# A nanobody against an M23 peptidase

The target was an M23 peptidase from Micromonosporaceae, possibly a single domain of the protein. Its site combined helical surface with adjoining loops, and the binder was a nanobody of 113 residues. All structures here were modelled, so every effect on binding should be read as a prediction, not a measurement.

Target sequence: MQTENAAAIIRAGAKNGVPERGMIIAVATAMQESTLLNRASEVLPESKQYPHQGTGWDHDSVGLFQQRTSTGWGPVASLMQPEYAATKFYQGLLQVPGWDQMPLTYAAQAVQVSAYPEAYAKHEGAATAIVRALLQQGVTNG

Starting nanobody: QVQLQESGGGLVQPGGSLRLSCAASGTSSFLYFSGWYRQAPGKERELVASIGFLGRTYYAESVEGRFTISRDNVKNTLYLQMNSLKPEDTAMYYCRDFRAKSWGQGTQVTVSS

Computed backbone of the complex, before any changes:
Amino acid sequence: MQTENAAAIIRAGAKNGVPERGMIIAVATAMQESTLLNRASEVLPESKQYPHQGTGWDHDSVGLFQQRTSTGWGPVASLMQPEYAATKFYQGLLQVPGWDQMPLTYAAQAVQVSAYPEAYAKHEGAATAIVRALLQQGVTNG
Amino acid sequence: QVQLQESGGGLVQPGGSLRLSCAASGTSSFLYFSGWYRQAPGKERELVASIGFLGRTYYAESVEGRFTISRDNVKNTLYLQMNSLKPEDTAMYYCRDFRAKSWGQGTQVTVSS
Repeated sequence: MQTENAAAIIRAGAKNGVPERGMIIAVATAMQESTLLNRASEVLPESKQYPHQGTGWDHDSVGLFQQRTSTGWGPVASLMQPEYAATKFYQGLLQVPGWDQMPLTYAAQAVQVSAYPEAYAKHEGAATAIVRALLQQGVTNG
Repeated sequence: QVQLQESGGGLVQPGGSLRLSCAASGTSSFLYFSGWYRQAPGKERELVASIGFLGRTYYAESVEGRFTISRDNVKNTLYLQMNSLKPEDTAMYYCRDFRAKSWGQGTQVTVSS
């Protein structure tokens, strides 16, 4: 499940012309937000009607990136789709000036606006390894 | 190094309002990587509000609906509008660039009758 979700993030990146650095940032962000599980919300019963892996209780946060429909990320049905959620994350990331020149955690925070701005940093090594392995396996060929 | 200057604190009665300001010197991305923290006596500092590059906001649950963060890119200034203040909002309030190693002096907010 987690590998398939990482692959979805990487495919969305490739479709949107995102370089490897952006894919690493996205995967690290999802590792922090959801542990790379496509979570539904117990606060939003609708979200549980879509394919999901586990649930959470943090407001209407759903999916790999814990995005909230109430704060303008998109419809619940769409946010429960891994590639759509990743595309929304990338759309925000690419607008951050210097996103590829700064520490990963601050690029992620500029998009996610979380309670813990430095929390993404610990995932950089694992996210780098996963992204490079899946790109080498040709996950975007297709 | 960006220098930050907080202002607007004071003594106010419960239910009152205050507007905090944080002016940053220089041209920087401060407004995109910053927020308001507070520290009550004997407690850890907590992030109270922040605003992201695209205008999305974060608020701590204890202040949601009562506090509003905003920014003025021309003045390079971050604001916190605090309404319906409660005694539990009493704290030293700091603005901070998340990337900085140090804190400013802050501005004291005291809510008591």

Residues were numbered sequentially along each chain, not by an antibody scheme. The site included the target's helical residues G92, Q95, Y106, Q109 and A110, along with W73, M102 and the loop from V113 to P117. Each step made replacements in the best nanobody so far, called the parent.

## CDR2 and the neighbouring loops

Step 1 combined G52S and L54D in CDR2 with R99V in CDR3, and predicted binding was much weaker. In the parent, G52 had grazed target A110 and V113, L54 had rested on target G92 and Q95, and R99 had lain against target Y106. The model could not place the variant reliably. A charge at a packing position, or the shorter reach of valine, may have been costly.

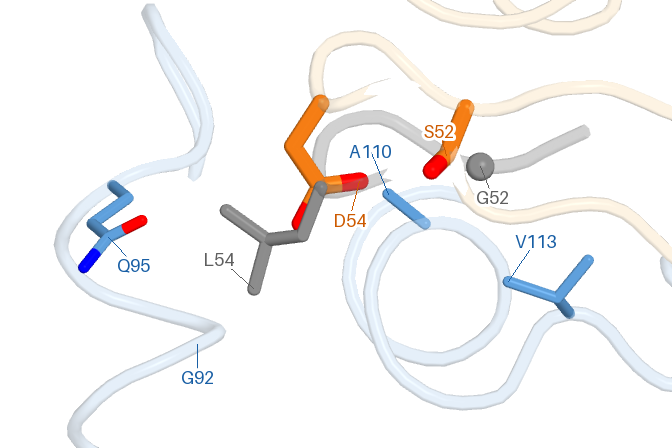
G52S and L54D beside target G92, Q95, A110 and V113, with old side chains gray, new ones orange and target residues blue. Here and below, any dashes link polar atoms that lie close in one sampled model; the discussion ignores those that don't recur across predictions.

Step 2 tried F33Y, L54N and R56K, which made the nanobody far less likely to bind, by the model. F33 in CDR1 had packed against target M102, Y106 and A110, and R56 in CDR2 against target W73. No dependable pose remained. Asparagine is more polar than leucine, and lysine lacks the flat guanidinium group that suits an aromatic partner, but neither could be singled out.

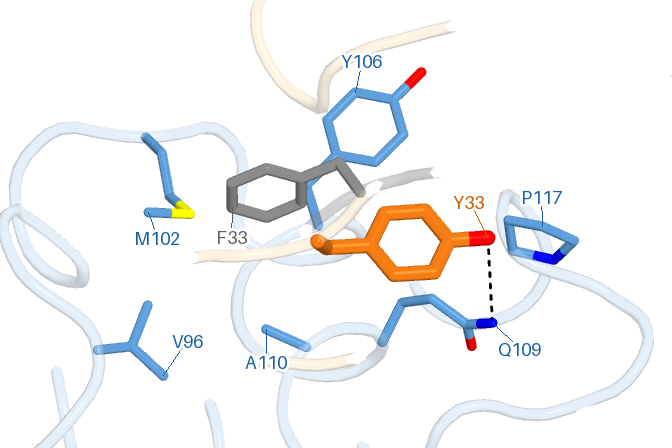
F33Y near target M102, Y106, Q109 and A110.

With F33E, T57P and Y58N in step 3, predicted binding was again much weaker. T57 had only brushed target V113, whereas Y58 had covered target V113, S114 and A115. The variant's placement was uncertain. Losing two rings, putting a charge by a hydrophobic patch and constraining CDR2 with proline were all plausible causes.

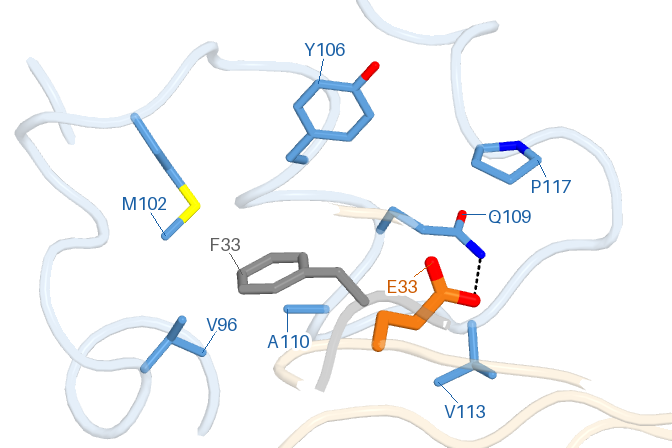
F33E near target M102, Y106, A110 and V113.

## The helix around target Y106 and A110

Step 4 paired Y32L with R99W, and the model rated binding far less likely. Y32 in CDR1 had made only a glancing contact with target A110, and R99 had packed on target Y106. With no trustworthy pose for the variant, the contacts did not explain the loss.

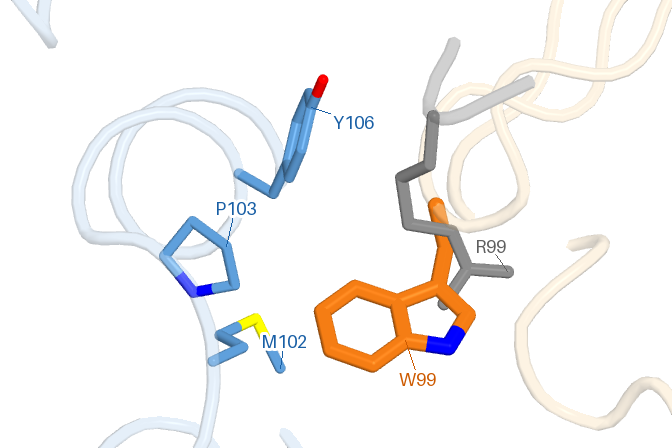
R99W near target M102, P103 and Y106, with the variant laid onto the parent's pose.

F53H alone, in step 5, gave weaker predicted binding. The F53 ring in CDR2 had touched target Q95, V96 and P97, while its backbone hydrogen-bonded to the backbone of target A110. The histidine variant was not docked with confidence. A polar ring may have been poorly suited to the nonpolar surface of valine and proline.

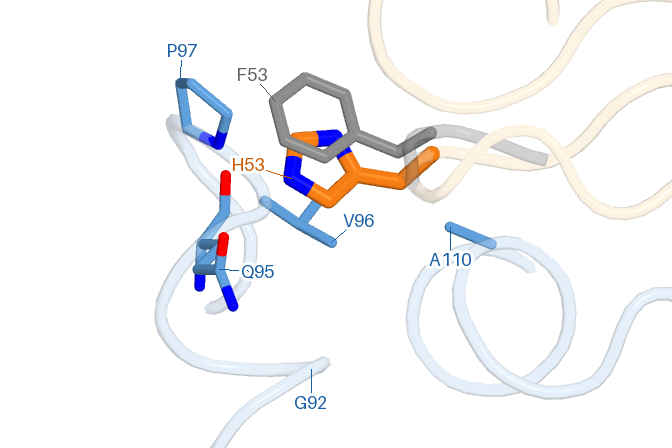
F53H beside target Q95, V96, P97 and A110.

After F33Y and F98H in step 6, the nanobody was less likely to bind, by the model. F98 in CDR3 had packed against target Q109 and P117, close to the patch held by F33. Both rings became more polar, but no clear pose showed which replacement mattered.

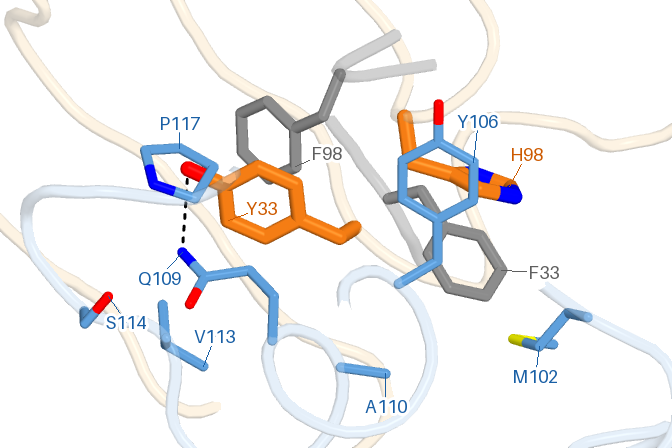
F33Y and F98H among target M102, Y106, Q109, A110 and P117.

Step 7 made the single replacement R99T, and predicted binding became much weaker. Arginine had reached target Y106, whereas the threonine variant had no settled position. This suggested that position 99 needed a long or broad side chain, consistent with the valine result in step 1.

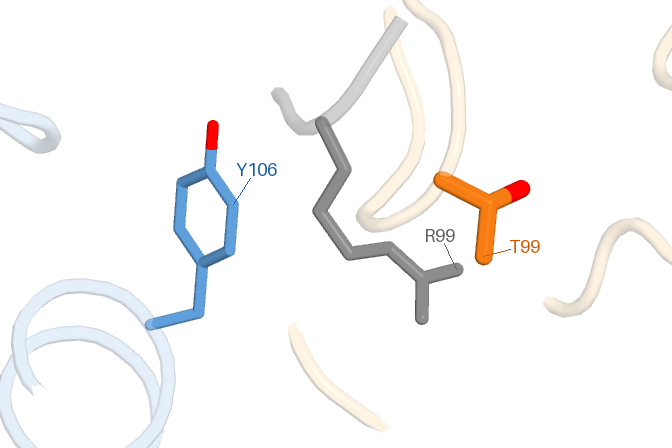
R99T beside target Y106.

Step 8 brought together F33Y and R99W, and predicted binding was stronger. Where arginine had packed only on target Y106, W99 covered target M102, Y106 and A110, the patch formerly held by F33. Y33 instead packed on target Q109, V113 and P117 and hydrogen-bonded to Q109. Nanobody Y32 gained contacts with target V96 and P97, including a hydrogen bond to the P97 backbone. Meanwhile Y58 lost target S114, and F98 lost target Q109.

The two rings seemed to share the surface, with the broad indole on the hydrophobic patch and tyrosine offering its hydroxyl to a polar neighbour. Each had appeared earlier in weaker combinations, so neither earned sole credit. Both were carried forward in the new parent.

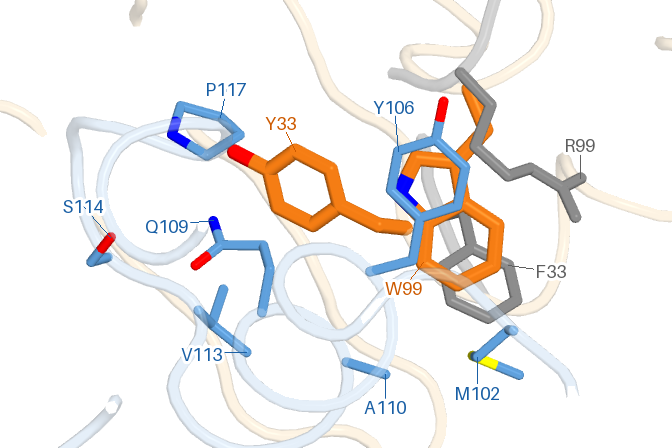
F33Y and R99W among target M102, Y106, Q109, A110, V113 and P117.

## The target loop from V113 to P117

Step 9 introduced F53G, Y58R and F98H, making the nanobody more likely to bind, by the model. G53 gave up the ring contacts with target Q95, V96 and P97 but kept the backbone hydrogen bond to target A110. Nanobody L54 gained target V96 and V111, perhaps using the vacated room, which histidine in step 5 would not have freed. R58 lay on target S114 and A115, where tyrosine had touched V113 and A115.

F98 had by then been packing on target P117 and E118. H98 kept the proline contact and hydrogen-bonded to E118, a natural pairing of imidazole and carboxylate. W99 gained target T105, while Y32 lost its packing on target P97 and Y33 its hydrogen bond to target Q109. All three replacements entered the parent, their separate contributions unknown.

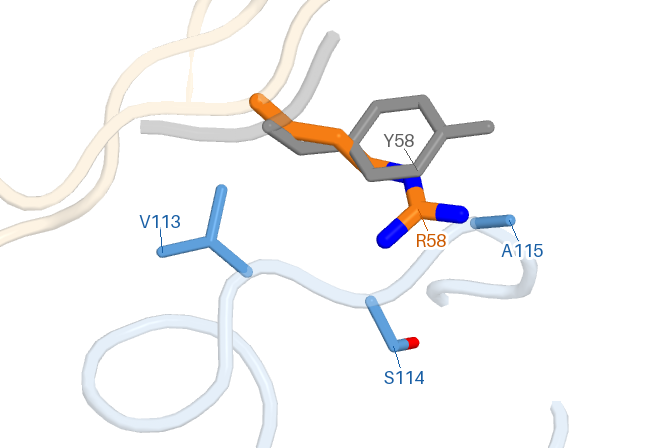
Y58R beside target V113, S114 and A115.

R58P followed in step 10, and predicted binding was much weaker. The contacts with target S114 and A115 gave way to an uncertain pose. Tyrosine and arginine could both extend along this loop. Proline probably lacked the reach and, having no backbone NH, may also have disturbed the nanobody's strand.

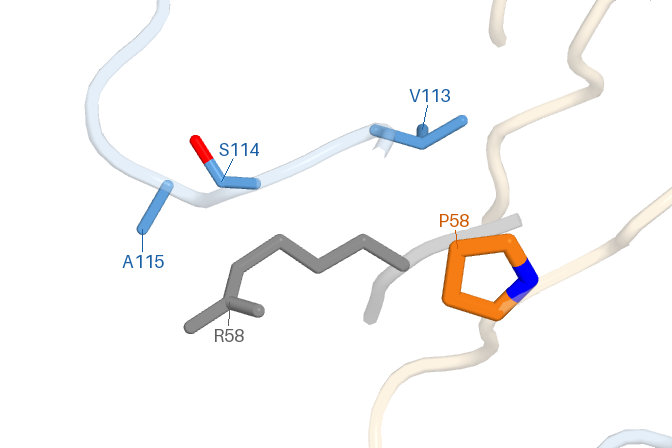
R58P beside target V113, S114 and A115.

In step 11, I51Y left the nanobody far less likely to bind, by the model. I51 had just grazed target V113, and Y51 made no consistent contact with the target. So small a contact did not account for the result. This position usually faces into a nanobody's core, so the larger ring may have distorted CDR2.

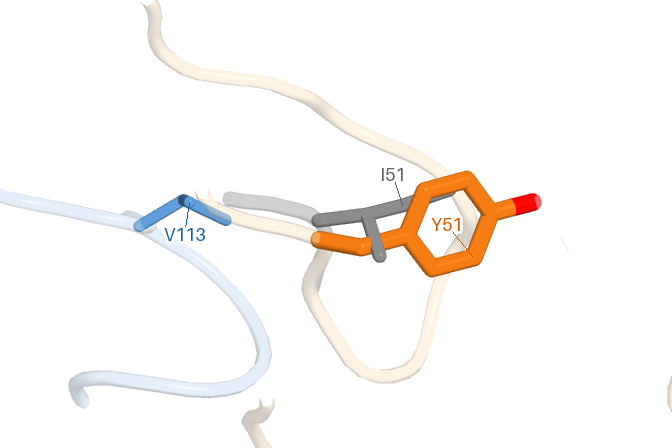
I51Y near target V113.

## The patch around target V96 and M102

Step 12 tested Y32L by itself and gave stronger predicted binding. Y32 had packed on target V96 and M102 and hydrogen-bonded to the backbone of target P97, while L32 touched only M102. Leucine suits the nonpolar side chain of methionine, though the reduced contacts did not explain the gain. The replacement was kept. It had accompanied a large predicted loss in step 4, so its value apparently depended on the surrounding residues.

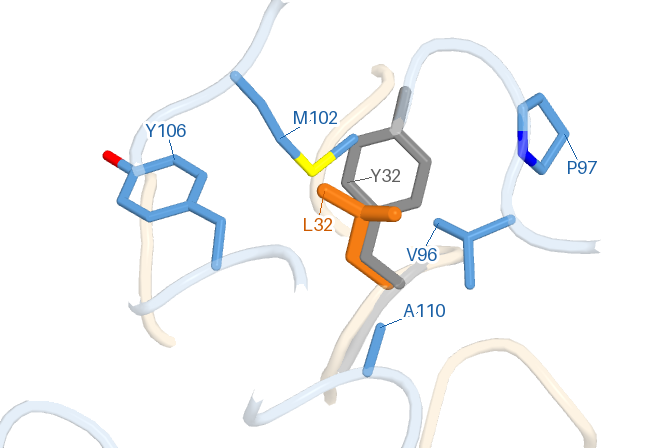
Y32L near target V96, P97 and M102.

For L32Y, L54F and H98F in step 13, predicted binding was much weaker, and the model found no reliable arrangement. The first replacement undid step 12, and the last removed the side chain that hydrogen-bonded to target E118. L54 had fitted among target G92, Q95, V96 and V111, where a rigid ring may have been too bulky.

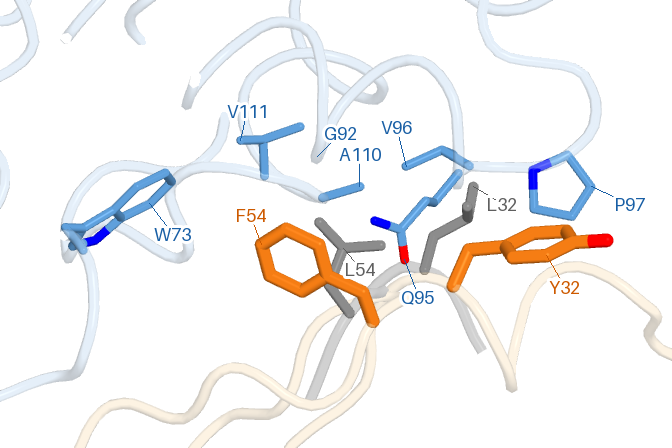
L54F and L32Y near target G92, Q95, V96, P97 and V111.

Step 14 combined G52Y, L54N and W99V, and the model judged binding far less likely. In the parent, G52 sat close to target A110 and V113, and W99 now spanned target T105, Y106, Q109, P117 and E118. The variant's pose was unresolved. Crowding at position 52, polarity at 54 and lost surface at 99 could each have contributed.

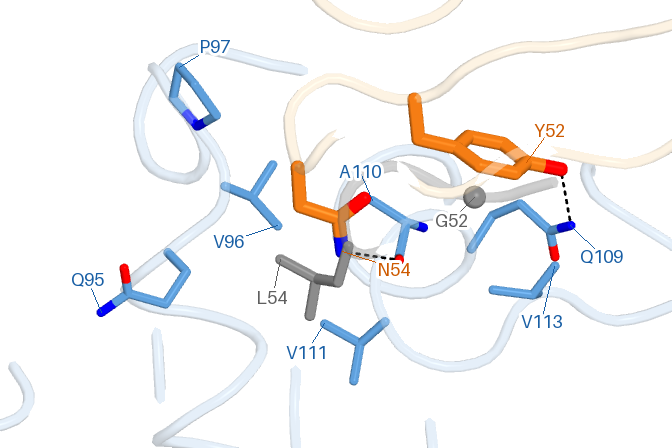
L54N and G52Y near target Q95, V96, A110, V111 and V113.

Y33F, L54V and W99I, in step 15, produced much weaker predicted binding. Y33 had packed on target Q109, V113 and P117, while L54 and W99 had held the contacts just described. No convincing pose emerged. All three new residues were hydrophobic but smaller, which suggested that size and shape mattered as well.

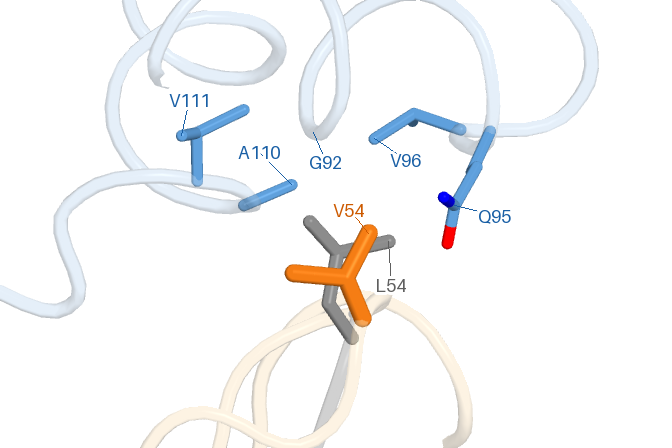
L54V among target G92, Q95, V96 and V111.

## What this target wants

The best design came from step 12 and carried Y32L, F33Y, F53G, Y58R, F98H and R99W. Its interface was modelled confidently, and its predicted binding was much stronger than that of the starting nanobody.

Final nanobody: QVQLQESGGGLVQPGGSLRLSCAASGTSSFLLYSGWYRQAPGKERELVASIGGLGRTRYAESVEGRFTISRDNVKNTLYLQMNSLKPEDTAMYYCRDHWAKSWGQGTQVTVSS

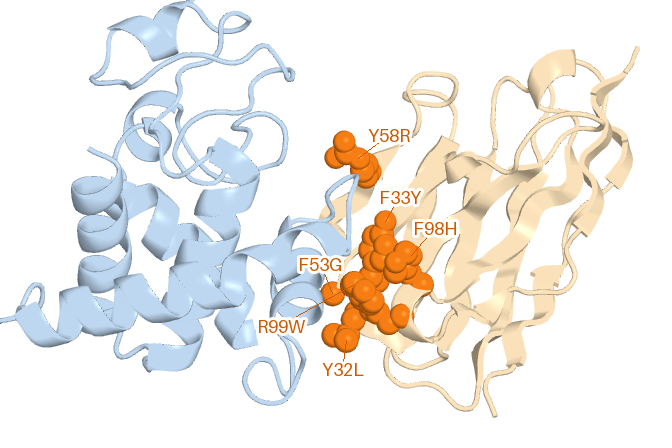
The final complex, with the target pale blue, the nanobody pale orange and side chains that differ from the start as orange spheres.

The predictions favored a pair of large aromatic side chains: W99 across target T105, Y106, Q109, P117 and E118, and Y33 against target Q109, V113 and P117. Beside them, H98 supplied a hydrogen bond to target E118, and L32 a compact nonpolar contact with target M102.

In CDR2, the model favored G53 with its backbone bonded to target A110, and leucine at 54 against target G92, Q95, V96 and V111. R58 provided reach along target S114 and A115. R56 packed on target W73 and hydrogen-bonded to the backbone of target T71.

The single replacements argued against threonine at 99, histidine at 53, proline at 58 and tyrosine at 51. Other short side chains at 99, enlarging G52 and replacing L54 also looked unfavorable, though only in combinations. Several retained residues had first appeared in variants with weaker predicted binding, so the predictions favored them as a set that fitted this surface together.